Mutational analysis of a minibinder against a bacterial DUF4249 family protein

Target, a bacterial DUF4249 family protein: MKYLVQLSIVMMFLIHGCVKPPEYSDGLLENIPAVINESDYFSLSILGDNYTDNKEWGLLFSTNPANLLLTTVIVKDVNIAASDSNFLYLINDLGDTVFNAIILNDFIFTSLDSLNVIGNPKKVIFDGKKFTGRLEYQMIINN

Starting binder: NEEDEEDEQRIKELIEMQKELLRKLAEEGIENEEIIEQRLATRDEINRIRRRLEQRRARRQQQ

This is the structural model for those sequences.
């Protein structure tokens, strides 16, 4: 009796202690970008498996010149051919490219930019060719 | 409905957590793997809750 109860308790701990779902297998569908687009926050997440597409998202930021833009890009598990070019762009309200990245390998990028210098962010573009990997692109308008 | 409101409130809390994790990453450096994993896990949770919310709303419309 006591050993059966003790074994059950240990089994429950082992099961629960190892249950941390892989983040990219939950909440994301392959080749379907997940987007959060708010007045002070933008998030783009892509779980790619030979993903070829050209997508644009108009940003909904409420901005003034004193605001700061906090940007992060995380690219993980990249497996793309060297001949397949994958690009990520941020375009401001004057049509200028404020940020661009060529996705070749895993990388992490972070920046803090003043809107009176870079202009108002208006559009994000993902231009993908057989993208395999995980892309996370996030922006916050900060005071 | 109460479930929808709870899910919407949870999503707002998770978005605020994402914003804080982003600020922390910018301050502490880009190689902080623990913060990166927390941000990805938080994003996945937001997406799961949004999917659950959308499915529940779609079921009500079909009656």
């Amino acid at each position: 009796m006591k050993y059966l109860v003790q074994l059950s308790i240990v089994m429950m701990f082992l099961i629960h202690g190892c249950v941390k779902p892989p983040e990219y297998s939950d909440g994301l569908l392959e080749n379907i970008p997940a987007v959060i687009n708010e007045s002070d926050y933008f998030s783009l997440s892509i779980l790619g498996d030979n993903y070829t597409d050209n997508k644009e998202w108009g940003l909904l930021f409420s901005t003034n010149p004193a605001n700061l833009l906090l940007t992060t890009v995380i690219v993980k598990d990249v497996n793309i051919a060297a001949s397949d070019s994958n690009f990520l762009y941020l375009i401001n309200d004057l049509g200028d490219t404020v940020f661009n990245a060529i996705i070749l390998n895993d990388f992490i990028f972070t920046s803090l930019d003043s809107l009176n210098v870079i202009g108002n962010p208006k559009k994000v573009i993902f231009d993908g060719k057989k993208f395999t990997g995980r892309l996370e692109y996030q922006m916050i308008i900060n005071n | 409905n109460e479930e929808d409101e709870e899910d919407e409130q949870r999503i707002k809390e998770l978005i605020e957590m994402q914003k804080e994790l982003l600020r922390k990453l910018a301050e502490e450096g880009i190689e902080n793997e623990e913060i990166i994993e927390q941000r990805l896990a938080t994003r996945d949770e937001i997406n799961r809750i949004r999917r659950r919310l959308e499915q529940r709303r779609a079921r009500r419309q079909q009656q």

All structures and binding outcomes here are computed predictions, with no experimental measurements behind them.

1. The starting binder, the first template, receives Arg43→Gln in helix 2, where the arginine lies against target Ser45. The mutant scores far above it and becomes the template. Gln43 hydrogen-bonds to target Gln138, while binder Arg39 loses a salt bridge to target Glu136. A shorter, neutral polar side chain probably fits these target strands better than a bulky cation.

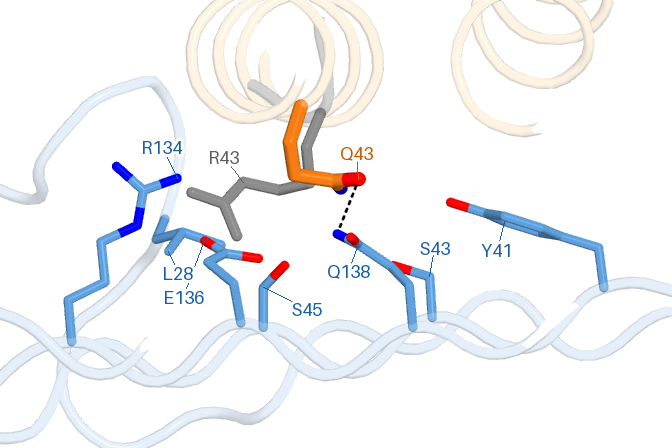
Arg43→Gln, with the old side chain gray, the new one orange, and target residues, including Ser45 and Gln138, blue. The close-ups each come from a single predicted structure, whose polar contacts are dashed; the description keeps to bonds found in a majority of the models.

2. Asp44→His replaces a helix 2 residue that forms a salt bridge with target Arg134. Predicted binding is weaker, and the template stands. His44 touches and hydrogen-bonds to target Asp26, which apparently does not make up for the lost charge pair.

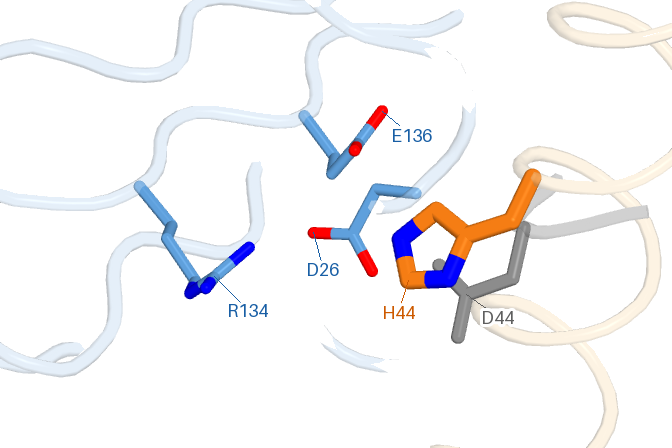
Asp44→His with target Asp26, Arg134 and Glu136.

3. Lys19→Asn alters helix 1, where the lysine pairs with target Asp40 and rests on Tyr41 and Ile140. The mutant is far inferior by the score and is dropped. Asn19 cannot be placed reliably in the model. It presumably lacks both the charge for the salt bridge and the length to cover the hydrophobic neighbors.

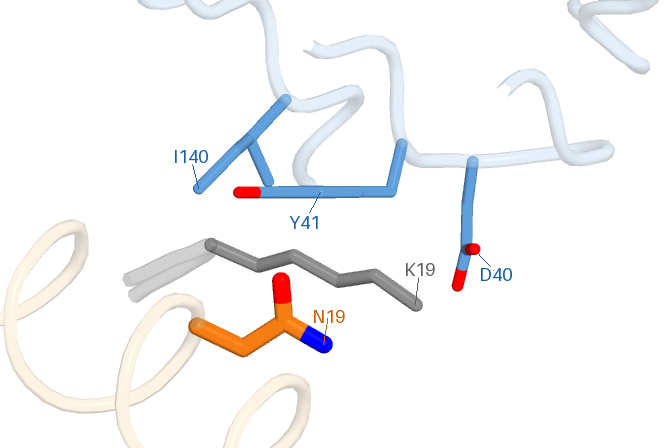
Lys19→Asn with target Asp40, Tyr41 and Ile140.

4. Asn47→Phe changes a helix 2 residue that touches Gly27 and Leu28 in a target loop. Predicted binding is much stronger, and the mutation joins the template. Phe47 keeps both contacts and reaches Ala34, Val35 and Ile36 on a target strand. The ring likely buries a nonpolar patch that the small amide leaves uncovered.

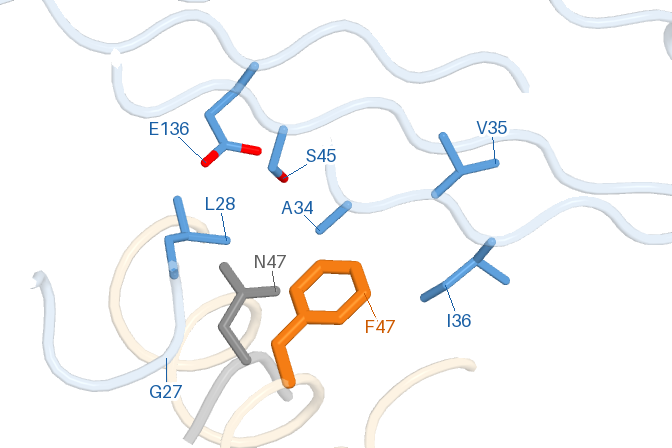
Asn47→Phe with target Gly27, Leu28, Ala34, Val35 and Ile36.

5. Ile36→Arg, in binder helix 2, replaces a side chain lying on target Ile74 and Ile108. It scores below the template and is not kept. The arginine gives up those contacts and sits near target Lys76, so lost hydrophobic packing and charge repulsion may both contribute.

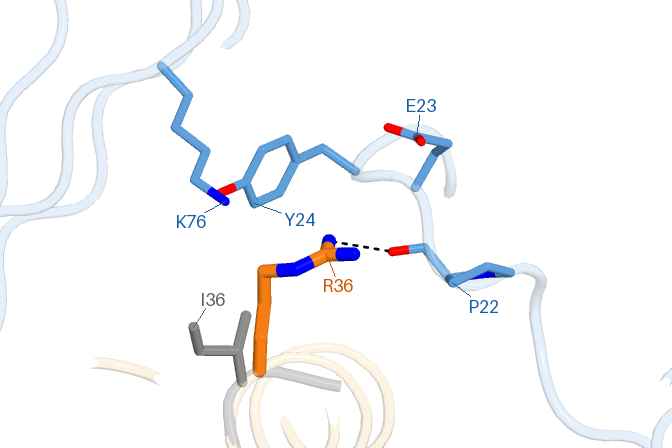
Ile36→Arg with target Tyr24 and Lys76, the old binder superposed on the new pose.

6. Phe47→Ala removes the ring spanning target Gly27, Leu28, Ala34, Val35 and Ile36. The result is inferior by the score, so Phe47 stays. Alanine touches only the two loop residues, suggesting that contact with the strand is part of what the ring provides.

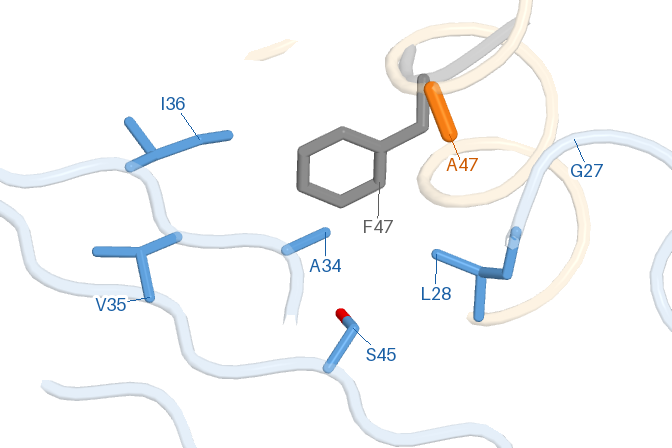
Phe47→Ala with target Gly27, Leu28, Ala34, Val35 and Ile36.

7. Glu37→Arg reverses a helix 2 charge that pairs with target Lys76. Predicted binding is about the same, and the template is retained. Arg37 finds no stable partner on the target, which implies that the original salt bridge adds little.

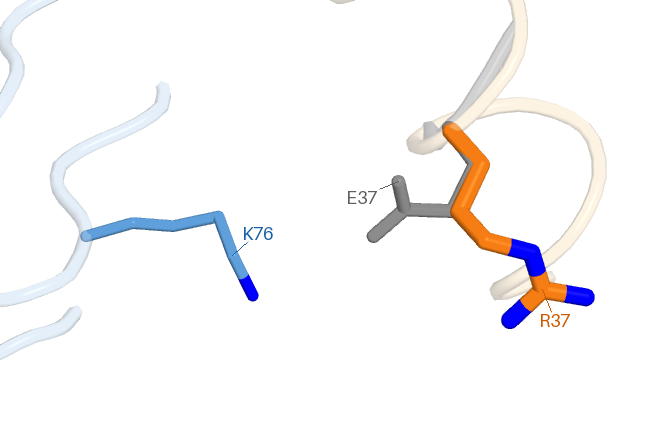
Glu37→Arg with target Lys76.

8. Leu22→Gln places an amide in helix 1, where leucine contacts target Leu70, Thr72, Gln138 and Ile140. The mutant scores about level with the template and is not adopted. Gln22 keeps all four contacts and hydrogen-bonds to target Thr72 and the backbone of Leu70 and Gln138. These bonds may just offset the cost of burying a polar group.

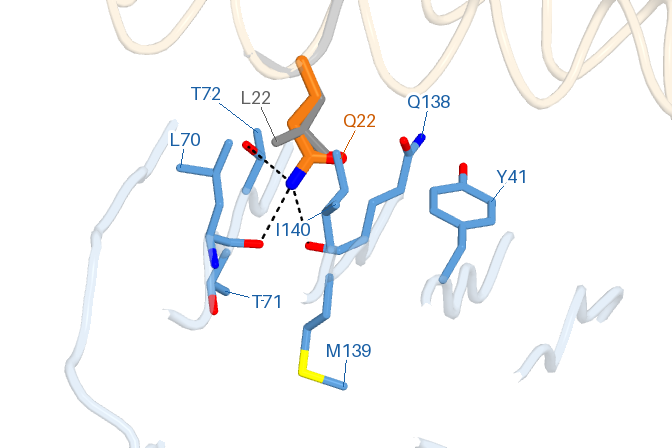
Leu22→Gln with target Leu70, Thr72, Gln138 and Ile140.

9. Ala26→Met lengthens a helix 1 residue that touches only target Leu70. This design is superior by the score and becomes the template. Met26 additionally reaches target Leu112, Ile140 and Asn142, and binder Lys19 gains a salt bridge to target Glu38. Covering more hydrophobic surface probably outweighs the contacts lost by binder Arg23 and Ile30.

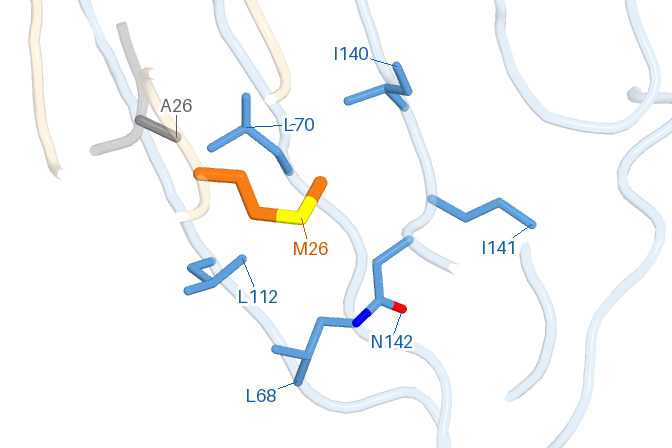
Ala26→Met with target Leu70, Leu112, Ile140 and Asn142, the old binder superposed on the new pose.

10. Leu40→Tyr introduces a ring in helix 2, where leucine meets target Ile74, Arg134 and Glu136. Predicted binding is much weaker, and the mutation is discarded. Tyr40 retains those neighbors and adds target Lys76, so its contacts alone do not explain the drop. The ring may be too bulky for the helix to seat well.

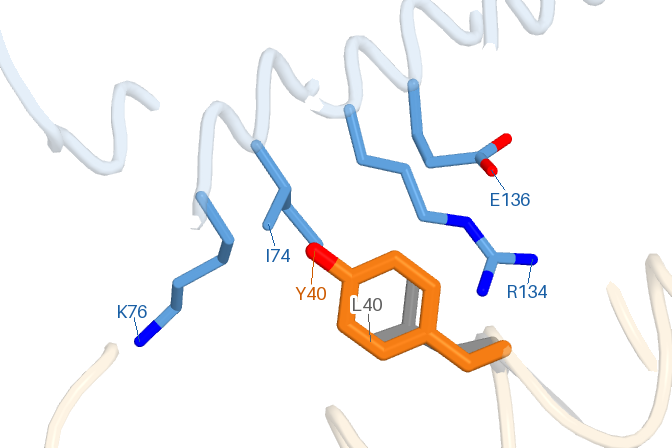
Leu40→Tyr with target Ile74, Lys76, Arg134 and Glu136.

11. Phe47→Val substitutes a branched side chain for the ring on target Gly27, Leu28, Ala34, Val35 and Ile36. It scores far below the template, which is retained. Val47 reaches the first three but misses Val35 and Ile36. As with alanine, insufficient reach is the likely cause, perhaps compounded by valine's low helix propensity.

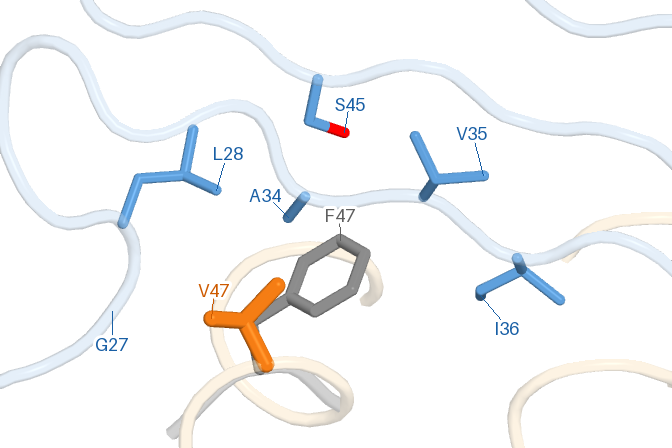
Phe47→Val with target Gly27, Leu28, Ala34, Val35 and Ile36.

12. Asp44→Glu extends the acid that pairs with target Arg134 and lies against the like-charged target Asp26. Predicted binding is essentially unchanged, and Asp44 stays. Glu44 preserves the salt bridge and no longer touches Asp26. Together with step 2, this suggests that negative charge matters more than length here.

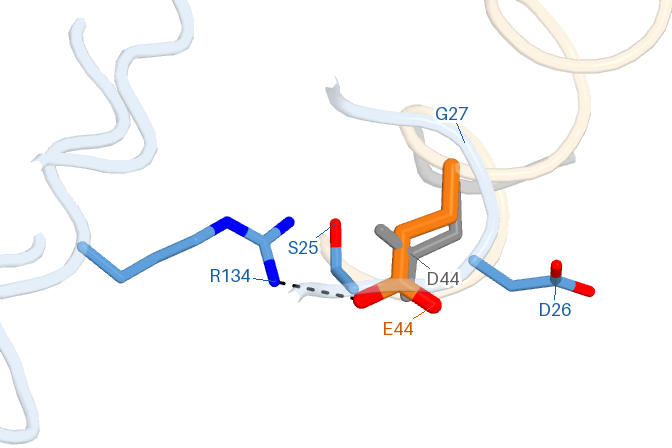
Asp44→Glu with target Asp26 and Arg134.

13. Leu40→Ala shortens the side chain resting on target Ile74, Arg134 and Glu136. The mutant is comparable by the score and is not carried forward. Ala40 makes no persistent target contact. Leucine's packing therefore seems dispensable, consistent with excess bulk being the problem in step 10.

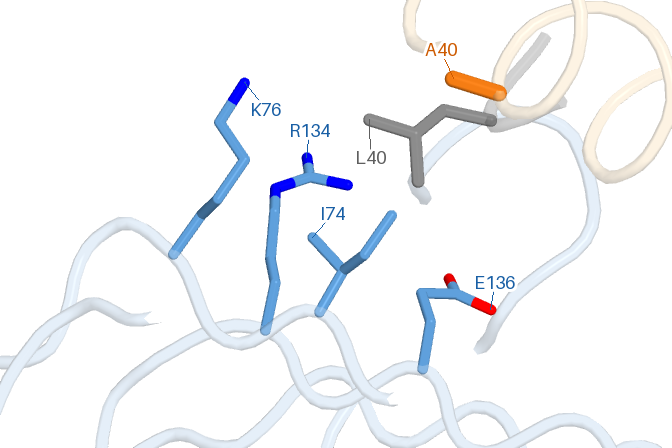
Leu40→Ala with target Ile74, Arg134 and Glu136.

14. Arg48→Lys exchanges a helix 2 residue that hydrogen-bonds to the backbone of target Ser25. The two designs score about alike, so the template stands. Lys48 only grazes target Gly27, and the lost bond to this loop appears to be worth little.

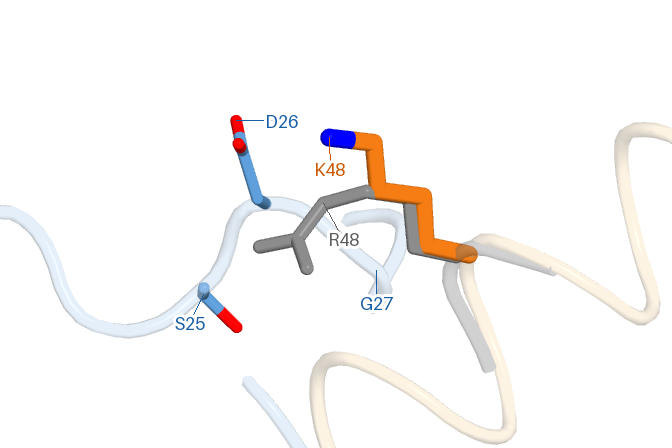
Arg48→Lys with target Ser25, Asp26 and Gly27.

15. Gln43→Ser trims a residue that now hydrogen-bonds to target Ser43 and Ser45 and touches Glu136. Predicted binding holds roughly steady, and Gln43 is kept. The new serine hydrogen-bonds to target Ser45 and Glu136. Since either neutral polar residue serves, the gain in step 1 may owe more to removing arginine than to any particular bond.

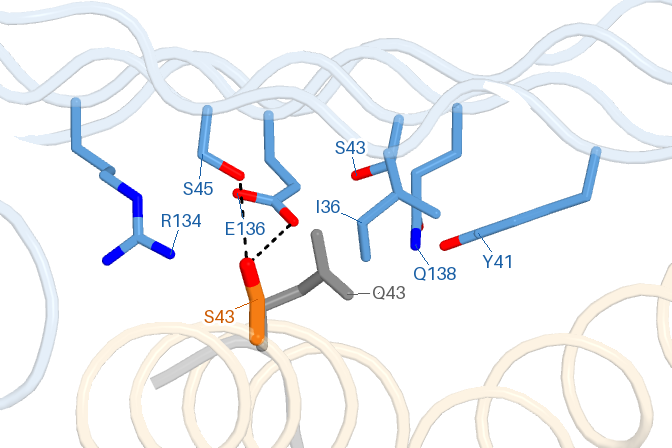
Gln43→Ser with target Ser43, Ser45 and Glu136.

16. Arg39→Lys alters a helix 2 residue that hydrogen-bonds to target Thr72 and Gln138. It scores on a par with the template and is not adopted. Lys39 keeps the bond to Gln138 and trades Thr72 for contact with target Ile74, apparently an even exchange. Binder Lys19 loses its bridge to target Glu38, as it also does in step 13, so that pairing seems optional.

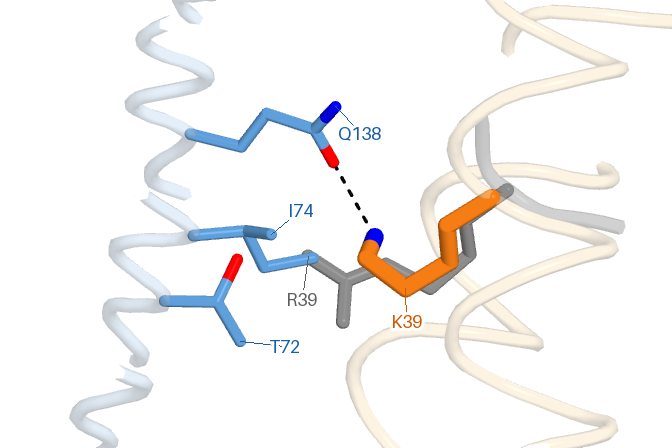
Arg39→Lys with target Thr72, Ile74 and Gln138.

17. Arg51→Gln neutralizes a helix 2 residue lying against target Leu29. There is no appreciable change in predicted binding, and Arg51 remains. Gln51 makes the same contact, which probably depends on the side chain's methylene groups more than its charge.

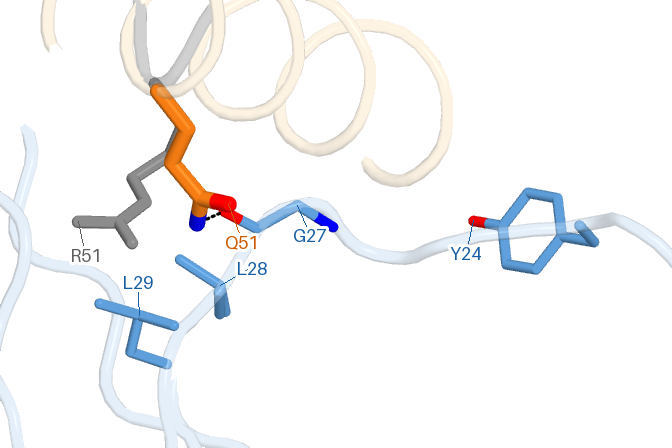
Arg51→Gln with target Leu28 and Leu29.

18. Lys19→Phe replaces the lysine that bridges target Glu38 and Asp40 and lies on Tyr41 and Ile140. The mutant is far inferior by the score and is set aside. Phe19 still touches target Asp40, Tyr41 and Ile140 but forms no salt bridge. Read alongside step 3, this points to the positive charge as a contribution that packing cannot replace.

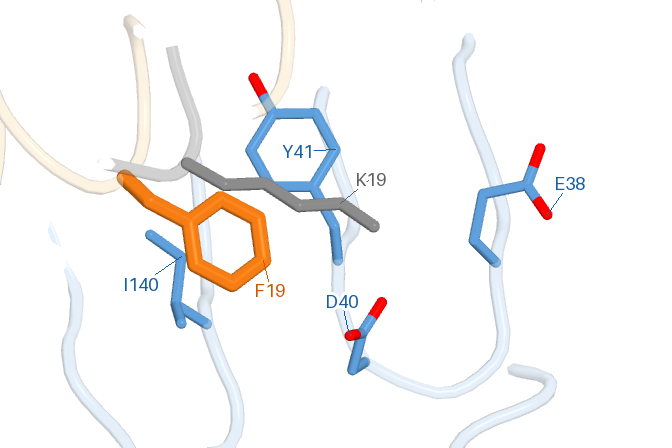
Lys19→Phe with target Glu38, Asp40, Tyr41 and Ile140.

The best design overall is the template from step 9, Ala26→Met/Arg43→Gln/Asn47→Phe. It scores far above the starting binder, and its interface is predicted with confidence.

Final binder: NEEDEEDEQRIKELIEMQKELLRKLMEEGIENEEIIEQRLATQDEIFRIRRRLEQRRARRQQQ

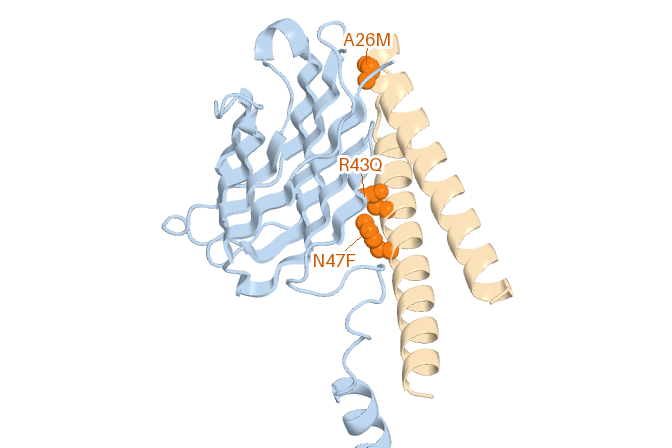
The final complex, with the target pale blue, the binder pale orange, and binder Met26, Gln43 and Phe47 as orange spheres.

Against this target, the predictions favor two hydrophobic anchors on the binder: a large ring at 47, reaching from target Gly27 and Leu28 to Val35 and Ile36, and a long nonpolar side chain at 26, covering target Leu70, Leu112 and Ile140. They also favor lysine at binder position 19 beside target Asp40, a neutral polar residue such as glutamine or serine at 43, an acid at 44 facing target Arg134, and a hydrophobic residue at 36 against target Ile74 and Ile108. Binder positions 22, 37, 39, 48 and 51 each tolerate the one substitution tried, and position 40 tolerates alanine. The changes to avoid, because they weaken predicted binding, are loss of the charge at 19 or 44, small side chains at 47, arginine at 36 or 43, and a residue as bulky as tyrosine at 40.